Designing a nanobody against a DUF493 protein from Sulfurimonas

The nanobody covered a surface where a helix lies beside an exposed strand edge in its target, a DUF493 domain-containing protein from Sulfurimonas sp. The helix offered charged and nonpolar side chains, and the strand offered backbone groups for hydrogen bonding.

Target sequence: MDAQVKSEEKYAKLSIAYEGKKESELVCSTVDKIIAKYDIQPLTYTCNISDTKNVMVIEYQDDADRVVGDIFEEIIKTLDIPICD

Starting nanobody: EVQLQASGGGLVQAGGSLRLSCAASGRTSSNGNTAWFRQAPGKEREFVTAINLRGGTTSYTDSVKGRFTISRDNAKNTVYLEMNSLKPEDTAVYYCATTLPYYVNVQGDDVFYKYWGQGTQVTVSS

Computed backbone of the complex, before any changes:
């Protein structure tokens, strides 16, 4: 399970790569639980990379800056994902 | 919270047609996916079709492509499933379901669907 964050002036997004039903359930439940704690809501979607590999993308359009960083950090920490780069 | 009412099931002969309805109530002006799943006796629940609220994008499992059509009436907060050329293999309880409002597009993975209707039985006789 891997993650990547992109942050620009007008938006920020977190991409989480996961594989299989168990990881799908963990990612879905963790993201939903954490997003519910905050007043701002993202756009969230998934993409298939292969038959078993998927990516969830969580995107905030407005600069929401520090709050979005807190949300992404909490998701990454809760999923216990090491950040590359 | 969203409440879903699935209806329109029944008994039909092979080659026939049915239209299922999924009426949503509660906090329903959100941007979720709405999908139909089905479960035949002794089988796992499977994805049938979905419609994305934002783009009107539709997806279908291969076994129903060309025979089933999903559509949405935003004024009525209702999603329809038109089923044509029905086969005995289509016999199942059909469930409609929606994601949380911030999901724009998810594949047919049932873990993302948080609100589920009670189901409606479709029986196709040979």
């Amino acid at each position: 399970m891997d993650a990547q964050v992109k942050s620009e002036e007008k938006y920020a997004k977190l991409s989480i790569a996961y594989e299989g039903k168990k990881e799908s359930e963990l990612v879905c439940s963790t993201v939903d639980k954490i997003i519910a704690k905050y007043d701002i809501q993202p756009l969230t979607y998934t993409c298939n990379i292969s038959d078993t590999k998927n990516v969830m993308v969580i995107e905030y359009q407005d600069d929401a800056d520090r709050v979005v960083g807190d949300i992404f950090e909490e998701i990454i920490k809760t999923l216990d994902i090491p950040i590359c780069d | 919270e969203v409440q879903l009412q699935a209806s329109g099931g029944g008994l039909v002969q092979a080659g026939g047609s049915l239209r299922l309805s999924c009426a949503a109530s509660g906090r329903t002006s959100s941007n979720g996916n709405t999908a139909w799943f089905r479960q035949a006796p002794g089988k796992e629940r499977e994805f049938v079709t979905a419609i994305n609220l934002r783009g009107g994008t539709t997806s279908y499992t291969d076994s129903v492509k060309g025979r089933f059509t999903i559509s949405r009436d935003n004024a009525k907060n209702t999603v329809y499933l038109e089923m044509n050329s029905l086969k005995p293999e289509d016999t199942a309880v059909y469930y409609c379901a929606t994601t949380l409002p911030y999901y724009v597009n998810v594949q047919g993975d049932d873990v993302f669907y948080k609100y589920w209707g009670q189901g409606t039985q479709v029986t196709v006789s040979s």

All structures and outcomes here were computed, and experiments would be needed to confirm them. Residues are numbered sequentially along each chain, without an antibody scheme.

At the start, the binder's CDR3 loop made nearly all the contacts. Its Tyr102, Val104 and Asn105 paired with the backbone of target Thr44 and Thr46, while other loop residues met the helix from target Lys21 to Ile35. Each variant was built from the incumbent, the best design so far, and its changes were kept only if it was superior by the score. Changes lay in CDR3 unless noted.

1. The first variant combined P101E, Y103L and D109F. Binder Pro101 had grazed target Gln41, Tyr103 had hydrogen-bonded to target Asp32 and packed against Asp32, Thr44 and Met56, and Asp109 had bonded to target Lys21 and Ser24. By the score it was far inferior to the start. No reliable pose emerged, possibly because two polar anchors were removed at once.

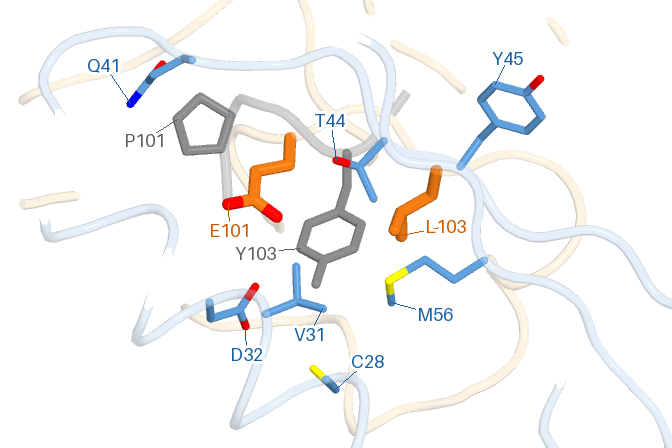
Y103L and P101E overlaid on the earlier pose, with old side chains gray, new ones orange and target residues, including Asp32, Gln41 and Thr44, blue. In every panel, a dashed line is a polar contact in that particular model; the text counts only contacts that most of the models share.

2. L100F replaced a leucine that rested against target Asp32. The variant was inferior by the score and could not be placed with confidence. A larger nonpolar ring may have fitted poorly beside the carboxylate.

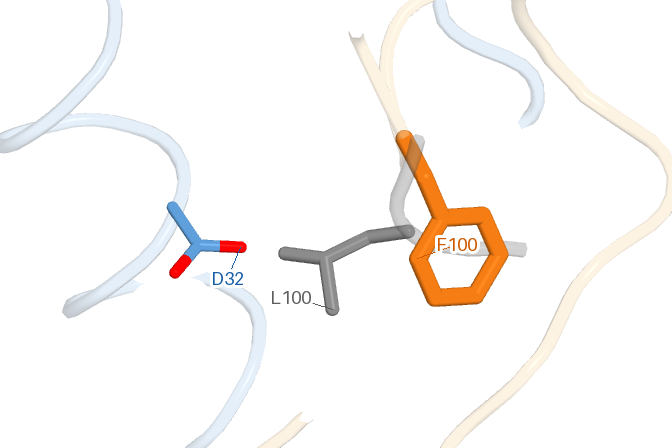
L100F beside target Asp32.

3. N105T changed a residue whose backbone paired with that of target Thr46. The score rated it superior, and it became the incumbent. Thr105 hydrogen-bonded to the backbone and side chain of target Thr46, and both it and binder Val104 now packed against target Tyr45. Binder Gln107 stopped packing on target Thr46, and binder Asp109 lost its bond to target Ser24. Threonine's branched side chain favors extended backbones, which probably suited the strand pairing.

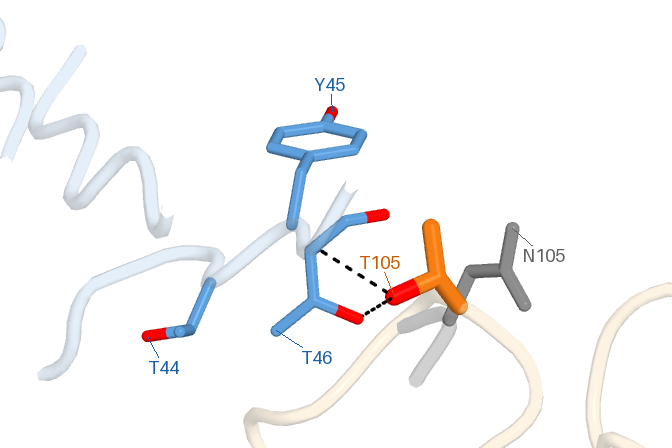
N105T with target Thr44, Tyr45 and Thr46.

4. N33D in CDR1 came with Y102K and V106I. Binder Asn33 and Val106 had no steady contacts, whereas Tyr102 hydrogen-bonded to target Asp32 and lay against Ile35 and Pro42. This combination scored as far inferior and had no dependable pose. Losing the ring at 102 was a plausible cause, though it was not tested alone.

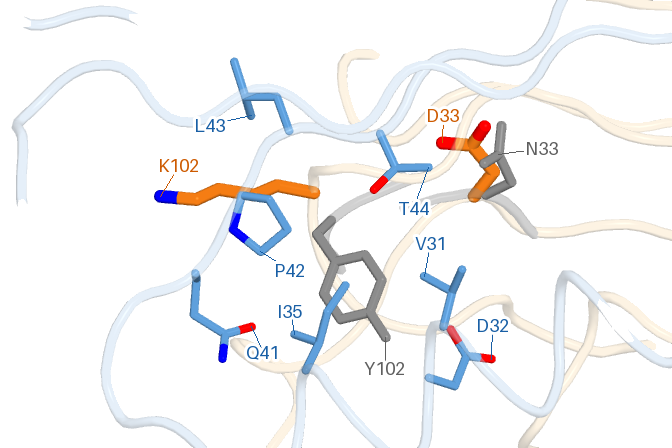
Y102K and N33D overlaid on the earlier pose, with target Asp32, Ile35 and Pro42.

5. Y102H altered the same tyrosine, which spanned target Asp32, Ile35, Pro42 and the Thr44 backbone. Superior by the score, this variant took over as incumbent. His102 kept those contacts and added packing and a hydrogen bond with target Thr44. The compact ring, with two nitrogens, seemed well suited to linking polar groups on helix and strand.

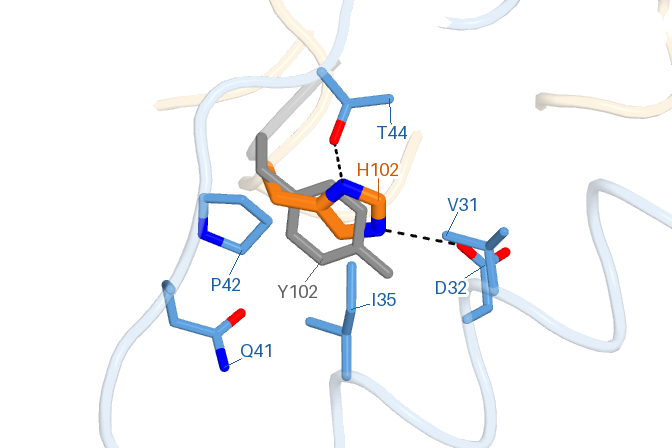
Y102H among target Asp32, Ile35, Pro42 and Thr44.

6. V111W enlarged a residue lying against target Ser24 and Glu25. The result was far inferior by the score. Trp111 also reached target Lys21, but the pose shifted and binder Asp110 lost its salt bridge to that lysine. In these surroundings, accommodating the indole apparently cost more than it returned.

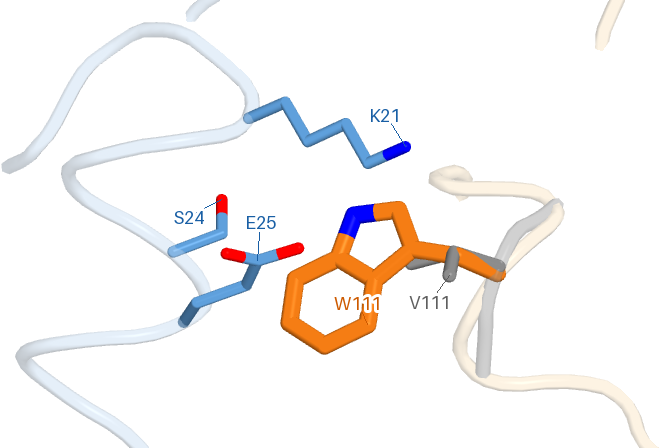
V111W near target Lys21, Ser24 and Glu25, with the old binder overlaid on the new pose.

7. Y103K replaced the tyrosine that hydrogen-bonded to target Asp32 and packed against Asp32 and Thr44. It proved far inferior by the score, with no trustworthy pose. Lysine could in principle pair with aspartate, so the result suggested that opposite charge was no substitute for the ring and its hydroxyl.

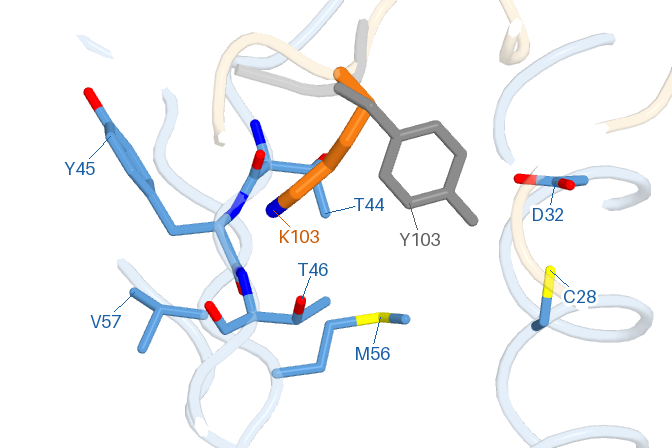
Y103K overlaid on the earlier pose, near target Asp32, Thr44 and Met56.

8. V106H changed a valine that only brushed target Thr46. The score judged the variant far inferior, and its placement was uncertain. So faint a contact did not explain the loss; valine may have helped shape the loop.

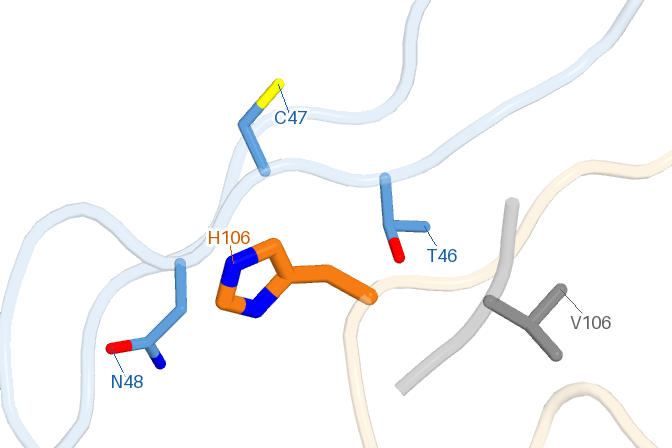
V106H beside target Thr46, Cys47 and Asn48.

9. H102F, Y103A and T105M were made together. Binder His102 and Tyr103 had each engaged target Asp32 and Thr44, and Thr105 had bonded through its backbone to target Thr46. The variant was far inferior by the score and lacked a convincing pose. Removing both side chains that bonded to target Asp32 may have been responsible.

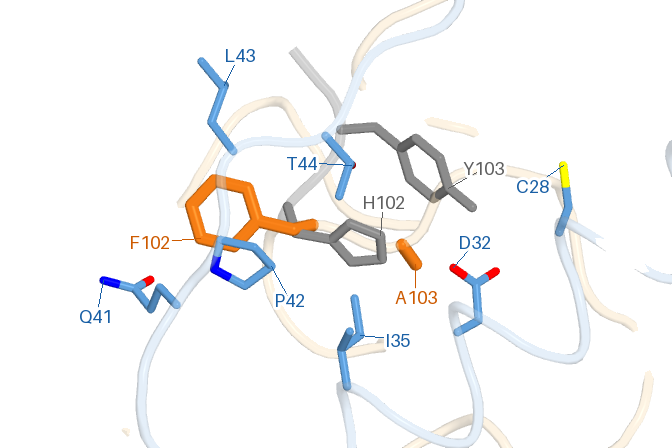
H102F and Y103A with target Asp32, Ile35 and Thr44.

10. H102F was next joined by Q107F and F112M. Binder His102 had bonded to target Asp32 and Thr44, Gln107 had met target Thr46 and Asn48, and Phe112 had covered target Cys28 and Thr46. By the score this set was far inferior. No pose was reliable, and lost hydrogen bonding could not be separated from altered packing as the cause.

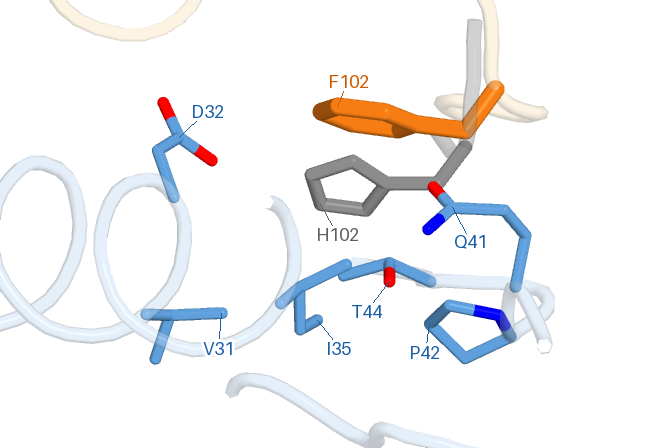
H102F overlaid on the earlier pose, near target Asp32, Pro42 and Thr44.

11. F112K exchanged the ring on target Cys28 and Thr46 for lysine. It came out inferior by the score. Lys112 still touched both residues, presumably through its hydrocarbon stem, but a flexible, charged chain probably suited this largely nonpolar patch less well.

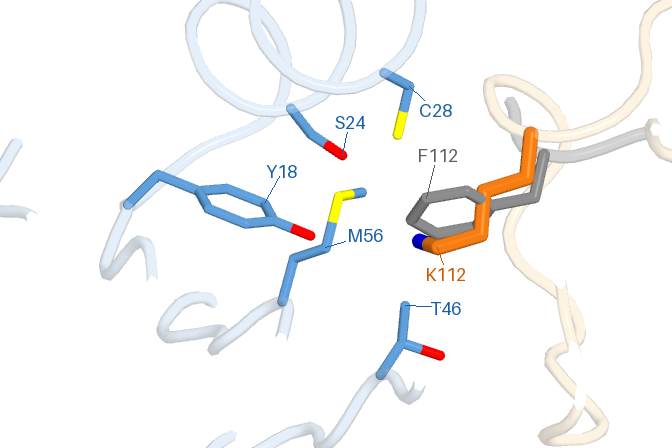
F112K with target Cys28, Thr46 and Met56.

12. L100N, D110I and V111W arrived together. Binder Leu100 had leaned on target Asp32, Asp110 had formed a salt bridge with target Lys21, and Val111 had touched target Ser24 and Glu25. The variant was superior by the score, and all three changes were kept. Asn100 hydrogen-bonded to target Asp32, while Ile110 made no steady contact. Trp111 lay across target Lys21, Ser24, Glu25 and Cys28 and hydrogen-bonded to Ser24. Binder Lys114 gained a salt bridge with target Asp32, and Arg54 of CDR2 regained contact with target Leu43. Since V111W alone had fared badly, one or both companion changes probably helped the indole settle.

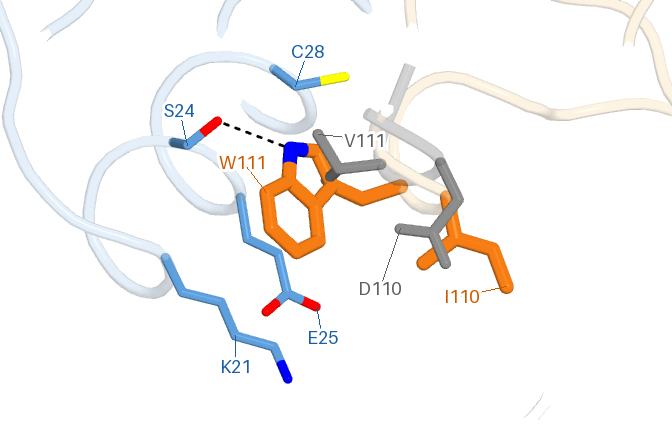
V111W and D110I with target Lys21, Ser24, Glu25 and Cys28.

13. H102T, V104D and T105Y altered the strand-pairing segment. Binder His102 had linked target Asp32 and Thr44, Val104 had packed against target Leu43 and Tyr45, and Thr105 had engaged target Tyr45 and Thr46. Far inferior by the score, this variant gave no credible pose. Placing a charge against nonpolar side chains was one of several possible causes.

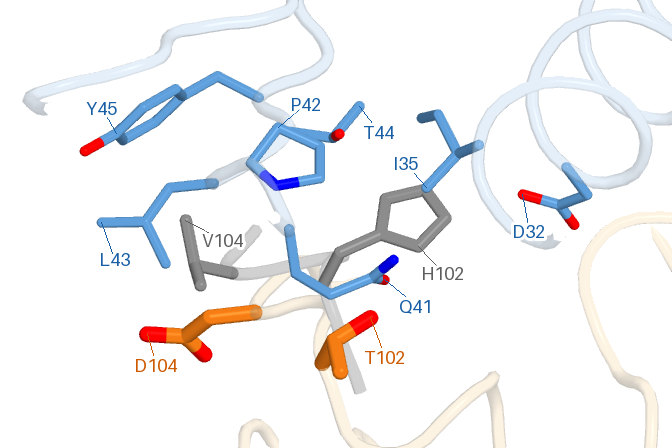
H102T and V104D overlaid on the earlier pose, with target Asp32, Leu43 and Tyr45.

14. W111V restored valine where tryptophan had covered target Lys21, Ser24, Glu25 and Cys28. The reversal was inferior by the score. Val111 reached only target Ser24 and Glu25 and made no hydrogen bond, suggesting that the indole's broader contact mattered once binder Asn100 and Ile110 were present.

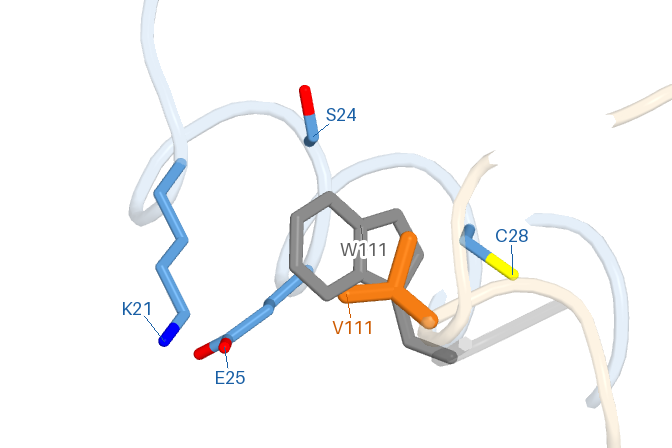
W111V against target Lys21, Ser24, Glu25 and Cys28.

15. F112I replaced the ring that now touched target Cys28, Thr46 and Met56. The score placed it as far inferior. Ile112 retained only target Cys28. Binder Tyr103 gained contact with target Thr46, but binder Gln107 and Trp111 lost hydrogen bonds, and Arg54 left target Leu43. The short, branched chain apparently could not span helix and strand as phenylalanine, and even lysine, had done.

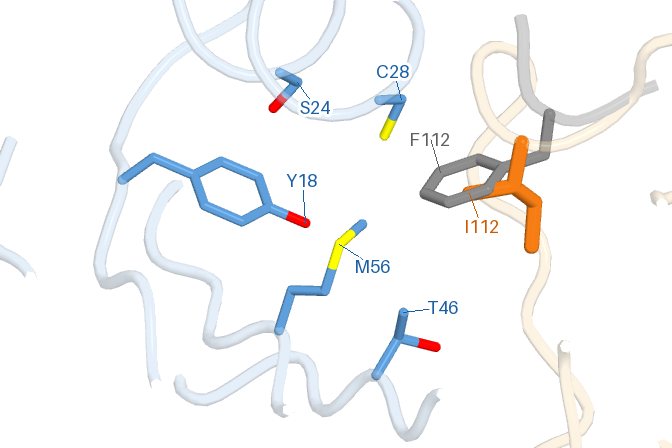
F112I with target Cys28, Thr46 and Met56.

16. H102F was combined with T105G and F112Y. Binder His102 had bonded to target Asp32 and Thr44, Thr105 had met target Tyr45 and Thr46, and Phe112 had rested on target Cys28, Thr46 and Met56. This design was far inferior by the score, and its pose was unresolved. Lost hydrogen bonds, a looser backbone or a crowded hydroxyl could each have contributed.

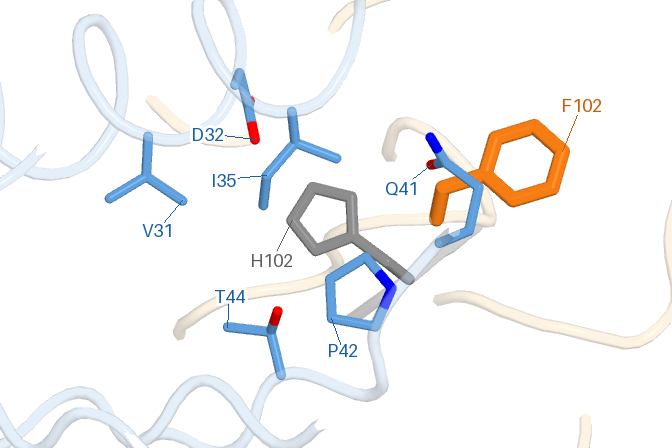
H102F overlaid on the earlier pose, beside target Asp32, Ile35 and Thr44.

17. W111S put serine in place of the indole that stretched from target Lys21 to Cys28. It ranked as far inferior by the score, without a dependable pose. Serine probably offered too little nonpolar surface to preserve even the packing that valine had supplied.

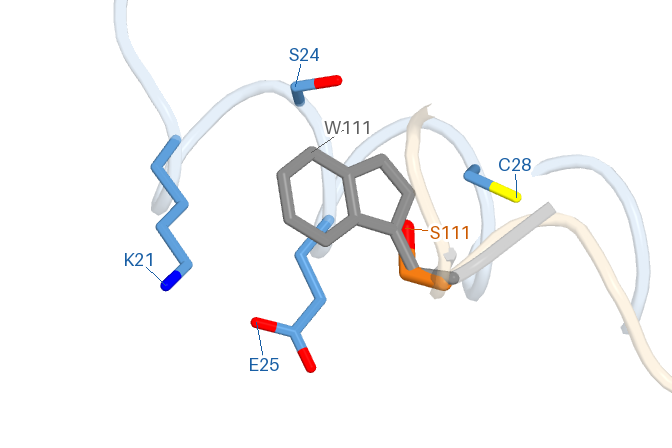
W111S overlaid on the earlier pose, near target Lys21, Ser24, Glu25 and Cys28.

18. K114N changed the lysine that lay against target Asp32 and formed a salt bridge with it. By the score the variant was far inferior, and it could not be positioned reliably. Shorter and neutral, asparagine presumably could not replace that charge pairing.

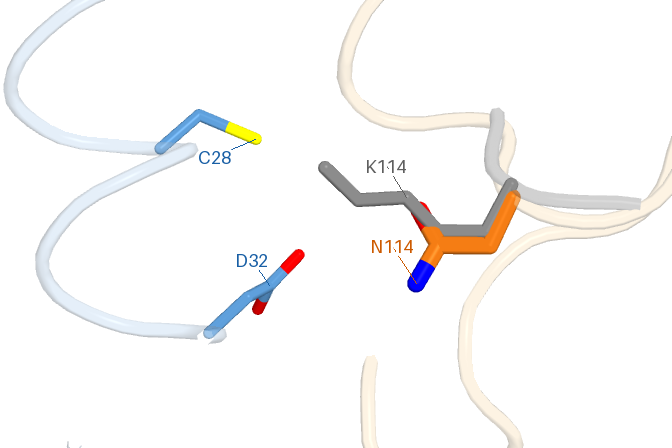
K114N overlaid on the earlier pose, with target Cys28 and Asp32.

19. V104I, D109Y and F112T were made together. Binder Val104 had packed against target Leu43 and Tyr45, Asp109 had skimmed target Ser24, and Phe112 had covered target Cys28, Thr46 and Met56. The outcome was far inferior by the score, with no secure pose. A short, branched residue at 112 was a likely contributor given F112I, although the other changes could not be excluded.

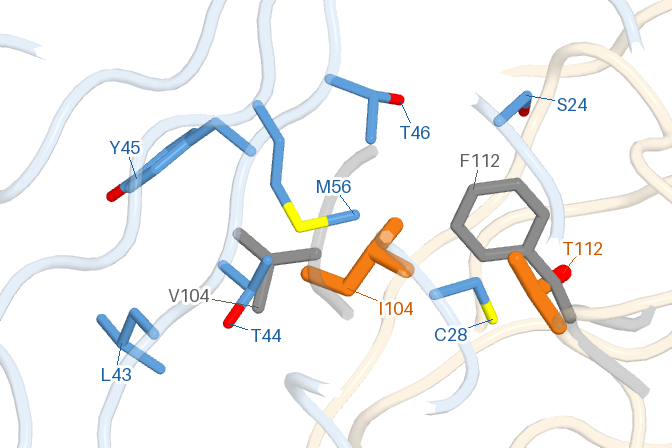
V104I and F112T overlaid on the earlier pose, with target Cys28, Leu43, Tyr45 and Thr46.

The best design was variant 12, which carried L100N, Y102H, N105T, D110I and V111W. It was far superior to the start by the score, and its interface was predicted with confidence.

Final nanobody: EVQLQASGGGLVQAGGSLRLSCAASGRTSSNGNTAWFRQAPGKEREFVTAINLRGGTTSYTDSVKGRFTISRDNAKNTVYLEMNSLKPEDTAVYYCATTNPHYVTVQGDIWFYKYWGQGTQVTVSS

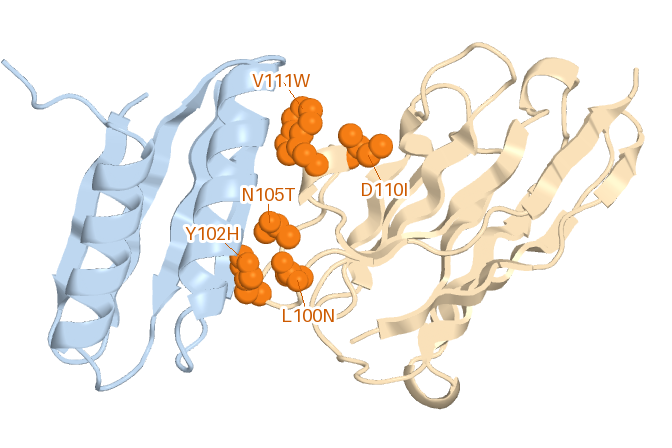
The final complex, with the target pale blue, the binder pale orange and side chains that differ from the start as orange spheres.

The predictions favored a CDR3 that paired with the target strand while covering the adjacent helix. Along the strand, they favored histidine at binder position 102 to link target Asp32 and Thr44, a nonpolar valine at 104 against target Leu43 and Tyr45, and threonine at 105 beside target Thr46. Target Asp32 was best surrounded by hydrogen-bond donors and a positive charge, supplied by binder Asn100, His102, Tyr103 and Lys114. Near target Cys28, the preferred binder residues were aromatic: phenylalanine at 112, and tryptophan at 111 when accompanied by Asn100 and Ile110.

The predictions argued against phenylalanine at binder position 100, lysine at 103 or 112, serine at 111, a short branched chain at 112 and loss of the lysine at 114. They also disfavored histidine in place of binder Val106, even though that valine scarcely met the target.